Student: The target is a Rieske domain-containing protein from a Candidatus Rokubacteria bacterium: MARFVTVAKADSIQPGQLVKVEIDNFPVAVANVGGTFHAFDDTCTHEDCSLADGELVRTVVTCPCHFAEFDVRTGAVLAPPATVPLKVYPVRVQGNDLQVEF

The starting nanobody is: EVQLVESGGGLVQPGGSLTLSCAASGFSVSGKRNAWYRQAPGKKRELVAGILVLGGKGYMDSVKGRFTISRDNAKNSVYLQMNSLRAEDTAVYYCATVWYDDGIRTEVWGQGTLVTVSS

Here is the predicted structure of the unmutated complex.
């Protein structure tokens, strides 16, 4: 059953930052894009690499292993070798609590 | 008008070293993703090493500890130092630079430089 889970203090993730959190032992990446948060699966869909170990530049995350690129807002693949989009999760901020619907 | 030109390839014995250079013109390598790829005959092109936009470096597992990627912003160039070369490193080596302008992805590739590792 999907529910909102508090994963961080909203002010602990600054614009341009990309962090890994865990929800029920599942790794989820959280990106702050100009003050707007996006959450998505942390595991690159090409191989078992952590996207949080890569780079976030504006809306684009680049996987560190083979440089696949994804749009963090939609999960869309922007560059190979990945061919499968990321699953993205709804995010909300309540007070200073950043919450992900998982 | 934008161009990447690789140089430094050649024939080298196993255990030898080469330095590949990639000179950019028409754009700056600074603040962009710079990478070396290689392709052996009949094989898929594969990432060898890269410098990400924010400066993080990555290497494929088989070259870690042997290859070093670097960037010289003043010379507008990217380098690949290759040490302890093996026969399986034989390939055409390409440099590539990627960046985004106003949401548009630009990808520039060199024409490649051949590295042959043979006794």
């Amino acid at each position: 059953m999907a529910r909102f889970v508090t994963v961080a203090k909203a002010d602990s993730i600054q614009p341009g930052q990309l962090v890994k959190v865990e929800i029920d032992n599942f790794p989820v990446a959280v990106a702050n894009v100009g003050g707007t948060f996006h959450a998505f699966d942390d595991t690159c869909t090409h191989e078992d690499c952590s996207l949080a170990d890569g780079e976030l530049v504006r809306t684009v995350v680049t996987c560190p292993c083979h440089f696949a690129e994804f749009d963090v807002r939609t999960g869309a693949v922007l560059a190979p070798p990945a061919t499968v989009p990321l699953k993205v999760y709804p995010v909300r901020v309540q007070g200073n609590d950043l919450q992900v619907e998982f | 008008e934008v161009q990447l030109v690789e140089s430094g390839g050649g024939l080298v014995q196993p255990g030898g070293s080469l330095t590949l250079s990639c000179a950019a013109s028409g754009f700056s390598v600074s603040g962009k993703r710079n990478a070396w790829y290689r392709q052996a005959p009949g094989k898929k092109r594969e990432l060898v090493a890269g410098i990400l936009v924010l400066g993080g470096k990555g290497y494929m597992d088989s070259v870690k500890g042997r290859f070093t990627i670097s960037r010289d912003n003043a010379k507008n160039s990217v380098y690949l130092q290759m040490n302890s070369l093996r026969a399986e490193d034989t390939a055409v080596y390409y440099c590539a630079t990627v960046w985004y302008d106003d949401g548009i992805r630009t990808e520039v590739w060199g024409q490649g430089t051949l590295v042959t590792v043979s006794s």

Tutor: All structures and effects on binding here are computed, with nothing measured.

Student: Numbering each chain sequentially, is G50I+V53N something I'd regret ordering?

Tutor: Probably; predicted binding gets worse. In the starting binder, Gly50 grazes target Phe67, while Val53 rests against target Val57 and makes a backbone hydrogen bond to target Glu55. The variant has no reliable pose, so neither change can be singled out.

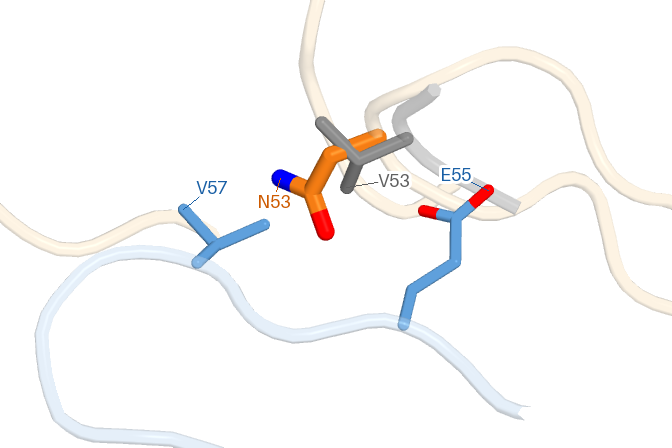
V53N near target Glu55 and Val57, with the old side chain gray, the new one orange and target residues blue. In every panel, a dashed line is a polar contact in that particular model; the text goes by what most predictions agree on, which may be fewer bonds.

Student: Imagine changing only R33K. How would affinity compare?

Tutor: Predicted affinity is higher, making this the parent sequence. Binder Lys33 keeps arginine's salt bridge to target Glu69 and trades contacts with target Phe67 for packing and a hydrogen bond with target Thr62, which may suit the shorter side chain.

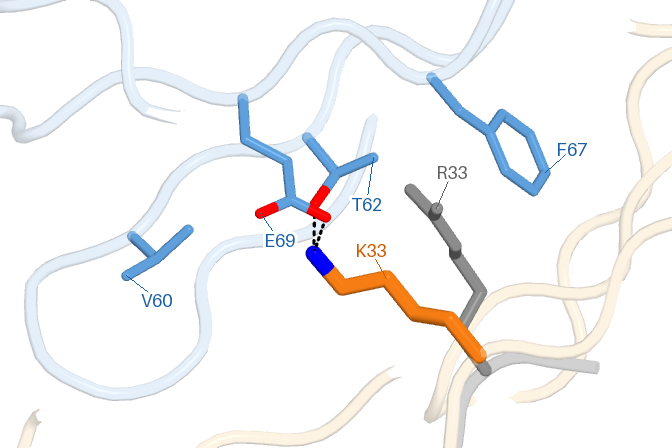
R33K among target Val60, Thr62, Phe67 and Glu69.

Student: Should G56K+G58V be avoided?

Tutor: No, it boosts predicted binding, and both changes carry forward. The glycines made little contact. Now binder Lys56 hydrogen-bonds to the backbone of target Asp53, and binder Val58 lies against target Pro64 and Phe67. Binder Ala35 also meets that phenylalanine. Covering this nonpolar patch plausibly helps, though either change could be responsible.

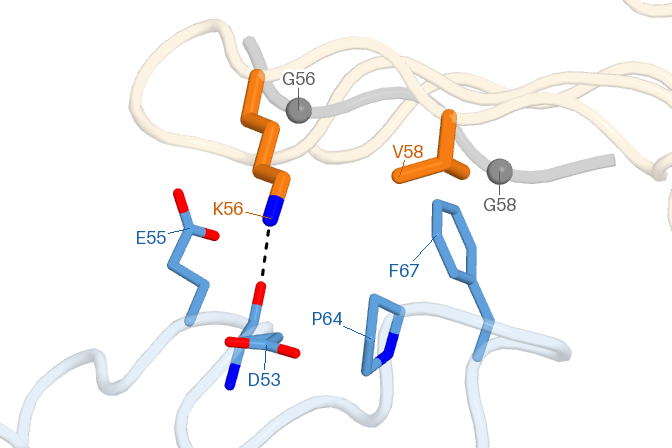
G56K+G58V with target Asp53, Glu55, Pro64 and Phe67.

Student: Would I regret ordering V53A?

Tutor: Not really; predicted binding is about unchanged, so the parent sequence stays. Binder Ala53 loses valine's contact with target Val57 but keeps the backbone hydrogen bond to target Glu55, suggesting that the side-chain contact matters little.

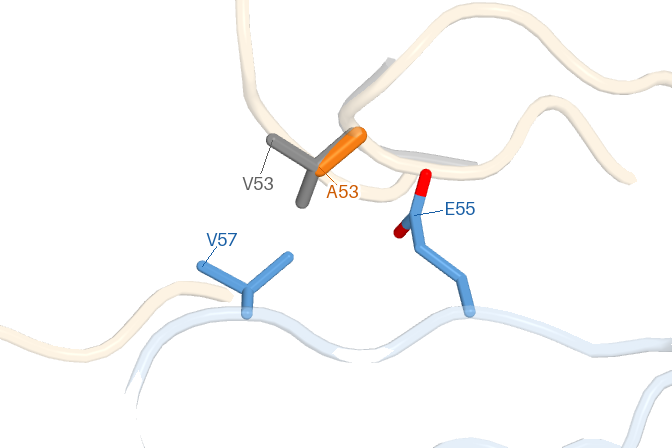
V53A beside target Glu55 and Val57.

Student: How would affinity compare with only V98I changed?

Tutor: It is expected to be comparable, and the change isn't kept. Valine and isoleucine both only brush target Glu69, so the extra carbon appears to gain nothing.

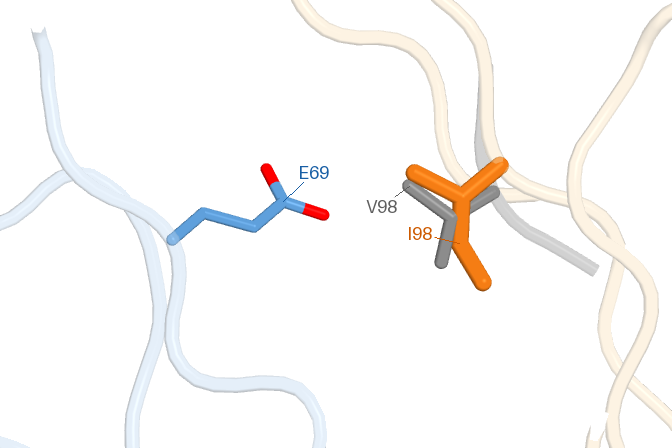
V98I near target Glu69.

Student: Should I avoid K33G+L52Y?

Tutor: Yes, predicted binding drops sharply, with no trustworthy pose. Glycine removes the binder side chain that reached target Thr62 and Glu69. Tyrosine may also fit poorly where binder Leu52 nestled against target Glu55, Thr62 and Phe67, but the effects can't be separated.

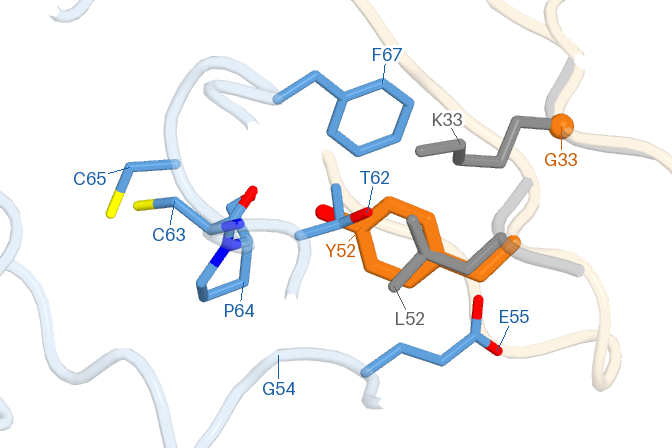
K33G+L52Y laid onto the parent's pose, near target Glu55, Thr62, Pro64 and Phe67.

Student: Is V53N+V58D an order I'd regret?

Tutor: Probably; modelled binding gets far worse. Binder Asn53 retains valine's contacts, but binder Asp58 gives up the packing against target Pro64 and Phe67, only skimming Pro64 and Cys65. A charge on that nonpolar patch is a plausible cost, although asparagine may contribute.

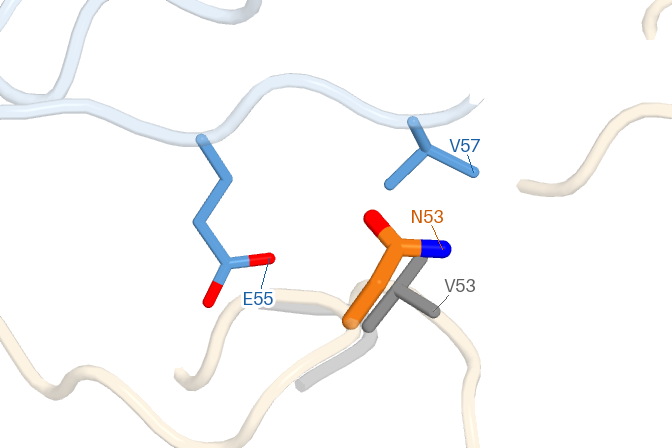
V53N beside target Glu55 and Val57.

Student: Picture the parent sequence with N34V+Y100E. How does affinity compare?

Tutor: It is predicted to be much lower, and the pose is uncertain. Binder Asn34 hardly reached target Phe67, whereas binder Tyr100 leaned on target Val60 and hydrogen-bonded to target Glu69. The new glutamate might repel Glu69, though the valine could also do harm.

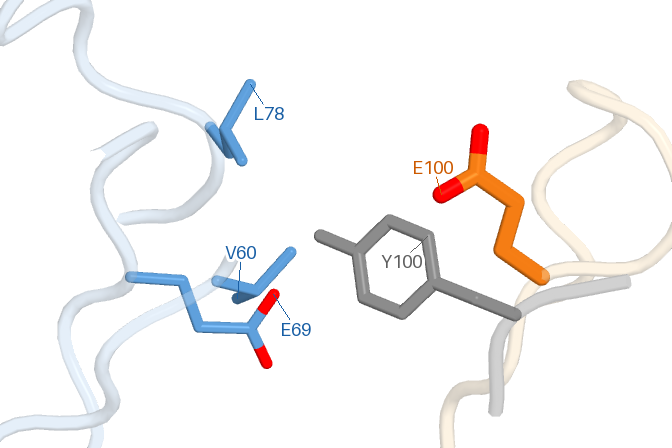
Y100E laid onto the parent's pose, near target Val60, Glu69 and Leu78.

Student: Should L52F+V53A be avoided?

Tutor: Not necessarily; it's neutral in the prediction, and isn't kept. Binder Phe52 retains leucine's contacts and adds target Gly54 and Pro64, while binder Ala53 again lets go of target Val57. Since V53A alone is neutral, the ring seems tolerated without being an advantage.

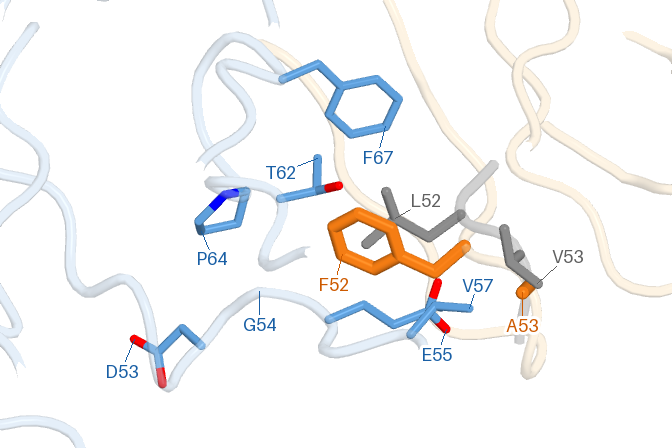
L52F+V53A among target Gly54, Glu55, Val57, Thr62, Pro64 and Phe67.

Student: Would I be sorry to order V53Y?

Tutor: Probably; predicted binding weakens. Binder Tyr53 keeps valine's contacts and adds a hydrogen bond to target Glu69. Other contacts appear elsewhere, although binder Leu52 loses target Thr62. These shifts don't readily explain the decline.

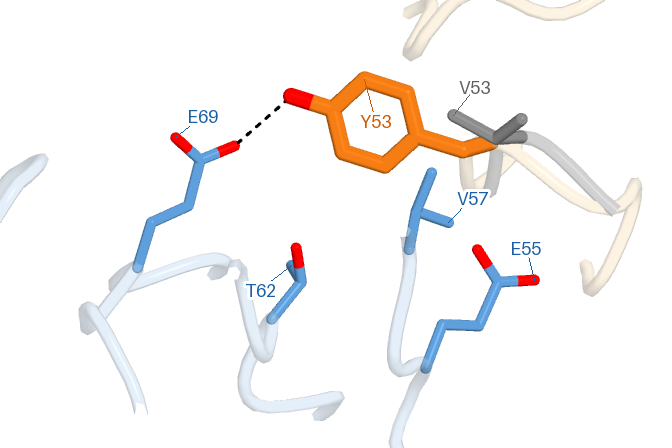
V53Y with target Glu55, Val57, Thr62 and Glu69.

Student: Suppose only A35W differs. What happens to affinity?

Tutor: Computed affinity is lower than for the parent sequence. Binder Trp35 touches target Phe67 as alanine did, and binder Tyr100 gains target Leu78. However, binder Leu47 loses target His66, and binder Leu52 loses target Thr62 and Phe67. The bulky ring may prop the surfaces apart.

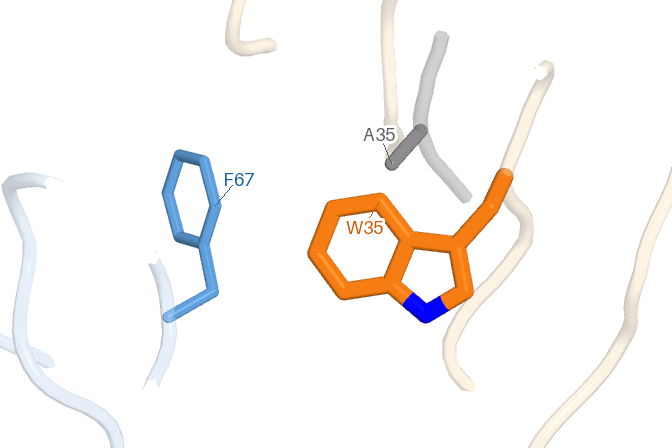
A35W beside target Phe67.

Student: Should I steer clear of N34F+L52V?

Tutor: Yes, predicted binding falls steeply, and no dependable pose emerges. Valine may be too short to replace binder Leu52 against target Glu55, Thr62 and Phe67. Binder Asn34 made little contact, but a large ring there could disturb the nanobody itself.

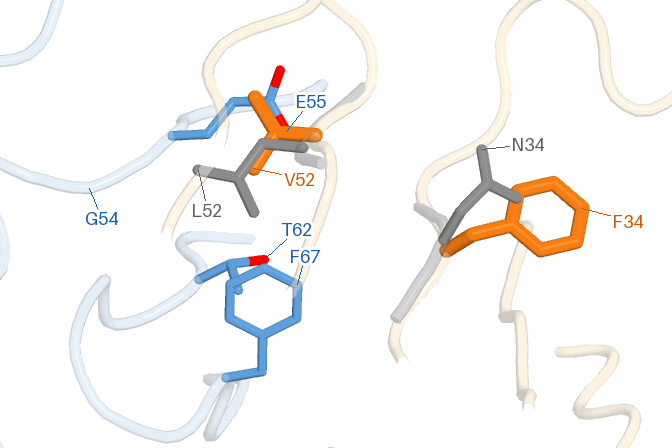
N34F+L52V with target Gly54, Glu55, Thr62 and Phe67.

Student: Is I51M something I'd regret?

Tutor: Not really; expected binding is about the same, and the parent sequence stays. Both side chains scarcely reach target Phe67, so this nonpolar swap alters little at the interface.

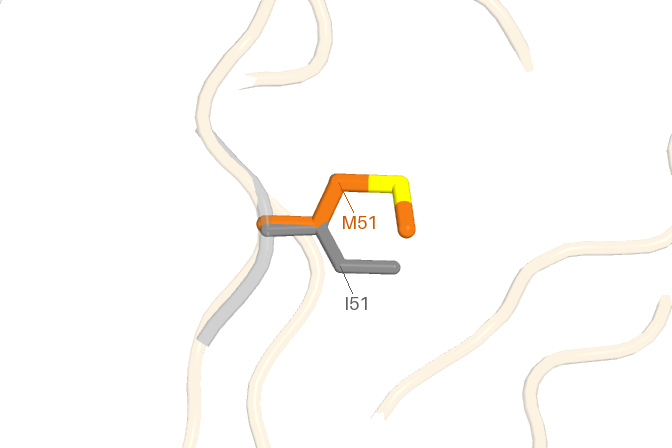
I51M, with no target residue close enough to draw.

Student: Imagine a variant with G50R+L54V. How would its affinity compare?

Tutor: Predicted affinity is far lower, and the pose is unresolved. Arginine may not fit where binder Gly50 sat near target Phe67. Binder Leu54 held target Glu55 through packing and a backbone hydrogen bond, which valine, branching nearer the backbone, might disturb.

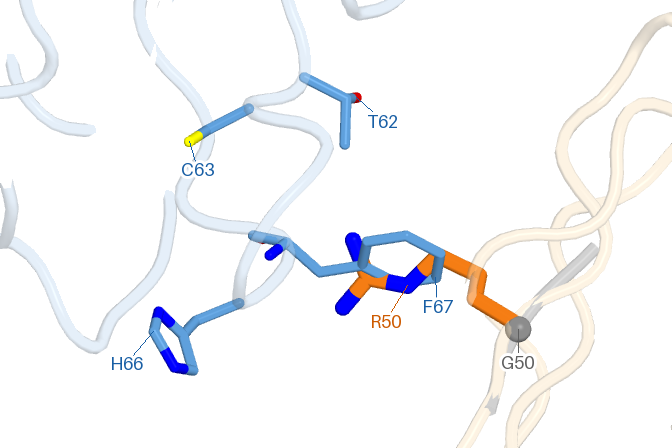
G50R laid onto the parent's pose, near target Thr62, Cys63, His66 and Phe67.

Student: Should R105F be avoided?

Tutor: Yes, modelled binding drops. Binder Phe105 settles against target Ala79 and Pro80, giving up arginine's salt bridge to target Glu69. Binder Tyr100 also leaves target Val60 and Glu69 for Leu78. The new nonpolar contacts apparently don't repay those losses.

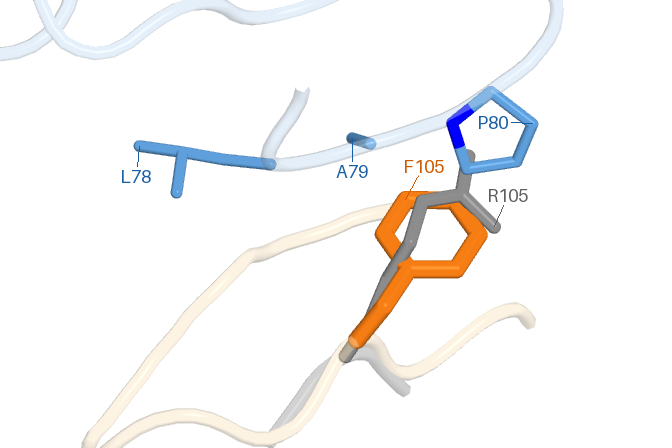
R105F near target Leu78, Ala79 and Pro80, with the old binder laid onto the new pose.

Student: Would I regret ordering L52D+K56Q?

Tutor: Probably; predicted binding is much worse, with no credible pose. Aspartate puts a negative charge where binder Leu52 met target Glu55 and Phe67, likely suiting neither. Binder Lys56's hydrogen bond to target Asp53 may be lost too.

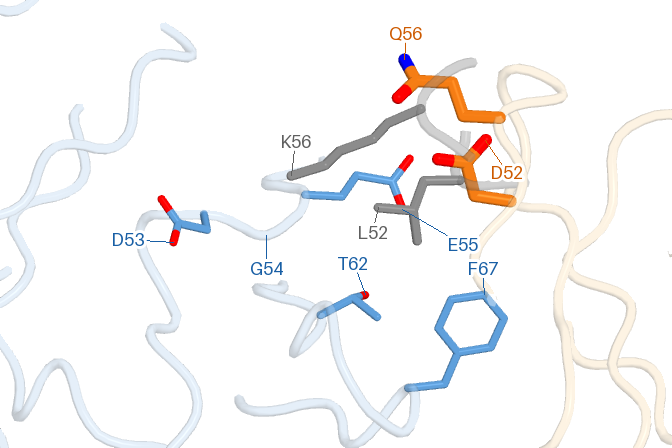
L52D+K56Q with target Asp53, Glu55, Thr62 and Phe67.

Student: How would K33R alone compare in affinity?

Tutor: Predicted affinity is higher, so this becomes the parent sequence. Binder Arg33 keeps the salt bridge to target Glu69 and packs against target Thr62 and now Phe67, without lysine's hydrogen bond. Binder Val58 loses target Pro64. The opposite swap was favored before binder Lys56 and Val58 arrived, so the preference seems to depend on context.

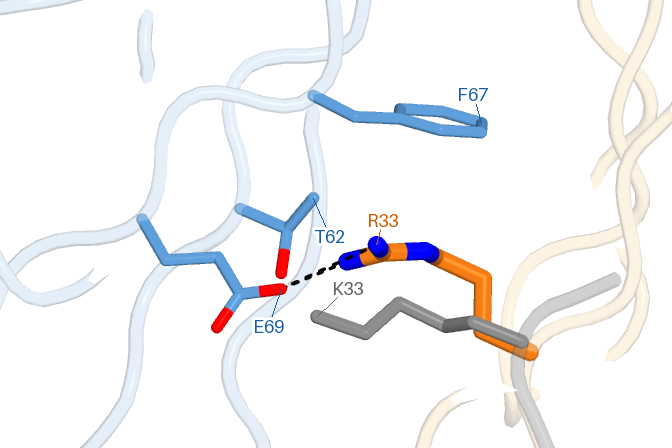
K33R beside target Thr62, Phe67 and Glu69.

Student: Should I avoid K56T+Y100R?

Tutor: No, it boosts predicted binding, and both changes are kept. Binder Thr56 trades lysine's bond to target Asp53 for packing and hydrogen bonds with target Glu55. Binder Arg100 still touches target Val60 and replaces tyrosine's hydrogen bond to target Glu69 with a salt bridge. Binder Leu54, Gly55 and Val58 gain contacts with target Val57, Glu55 and Pro64, respectively. Either change could drive the gain.

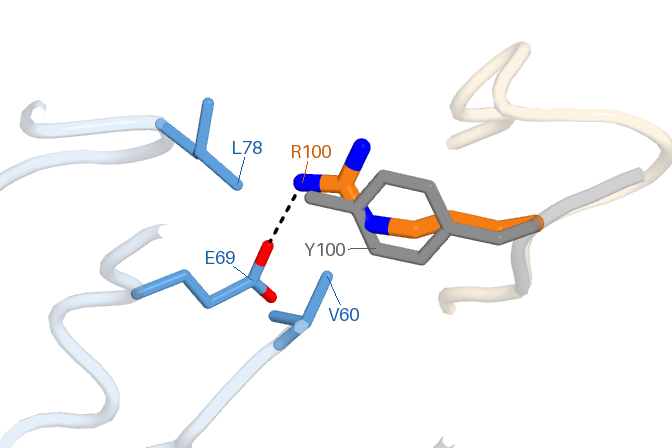
Y100R with target Val60, Glu69 and Leu78.

Student: Is L54I+R100T something I'd regret ordering?

Tutor: Probably; computed binding gets far worse, and the pose is unreliable. Threonine cannot form binder Arg100's salt bridge to target Glu69, and isoleucine may fit differently from binder Leu54 against target Glu55 and Val57. Their shares of the loss are unknown.

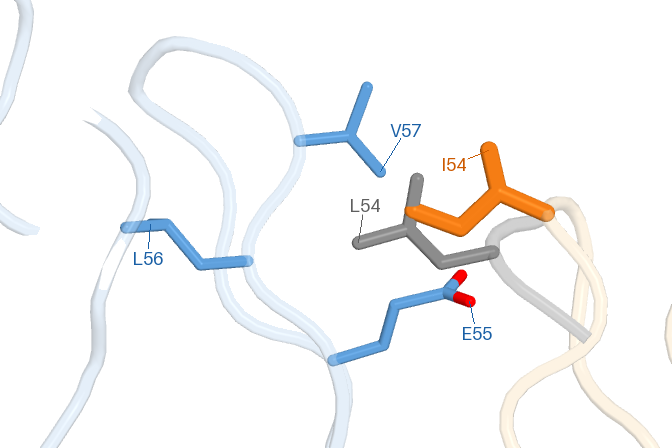
L54I near target Glu55, Leu56 and Val57.

Student: Which variant ranks best overall?

Tutor: The one differing from the start by G56T+G58V+Y100R. It has a confidently modelled interface and far better predicted binding: EVQLVESGGGLVQPGGSLTLSCAASGFSVSGKRNAWYRQAPGKKRELVAGILVLGTKVYMDSVKGRFTISRDNAKNSVYLQMNSLRAEDTAVYYCATVWRDDGIRTEVWGQGTLVTVSS

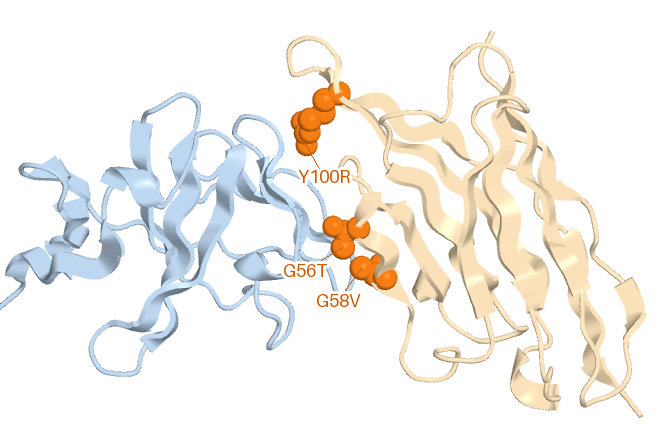
The final complex, with the target pale blue, the binder pale orange and side chains that differ from the start as orange spheres.

Student: What does this target want from a binder?

Tutor: The predictions favor positive side chains around target Glu69, supplied by binder Arg33, Arg100 and Arg105. They favor backbone hydrogen bonds from binder positions 53 to 56 to target Glu55, with Leu54 adding packing and Thr56 a small polar side chain. Around target Phe67 and Pro64, they favor nonpolar residues: binder Leu47, Leu52 and Val58.

On the binder, they disfavor tryptophan at 35, tyrosine at 53 and phenylalanine at 105. Less certainly, because the changes came in pairs, they favor keeping Gly50 and Asn34 and avoiding acidic residues at 52, 58 and 100. Extra contacts alone don't ensure better predicted binding.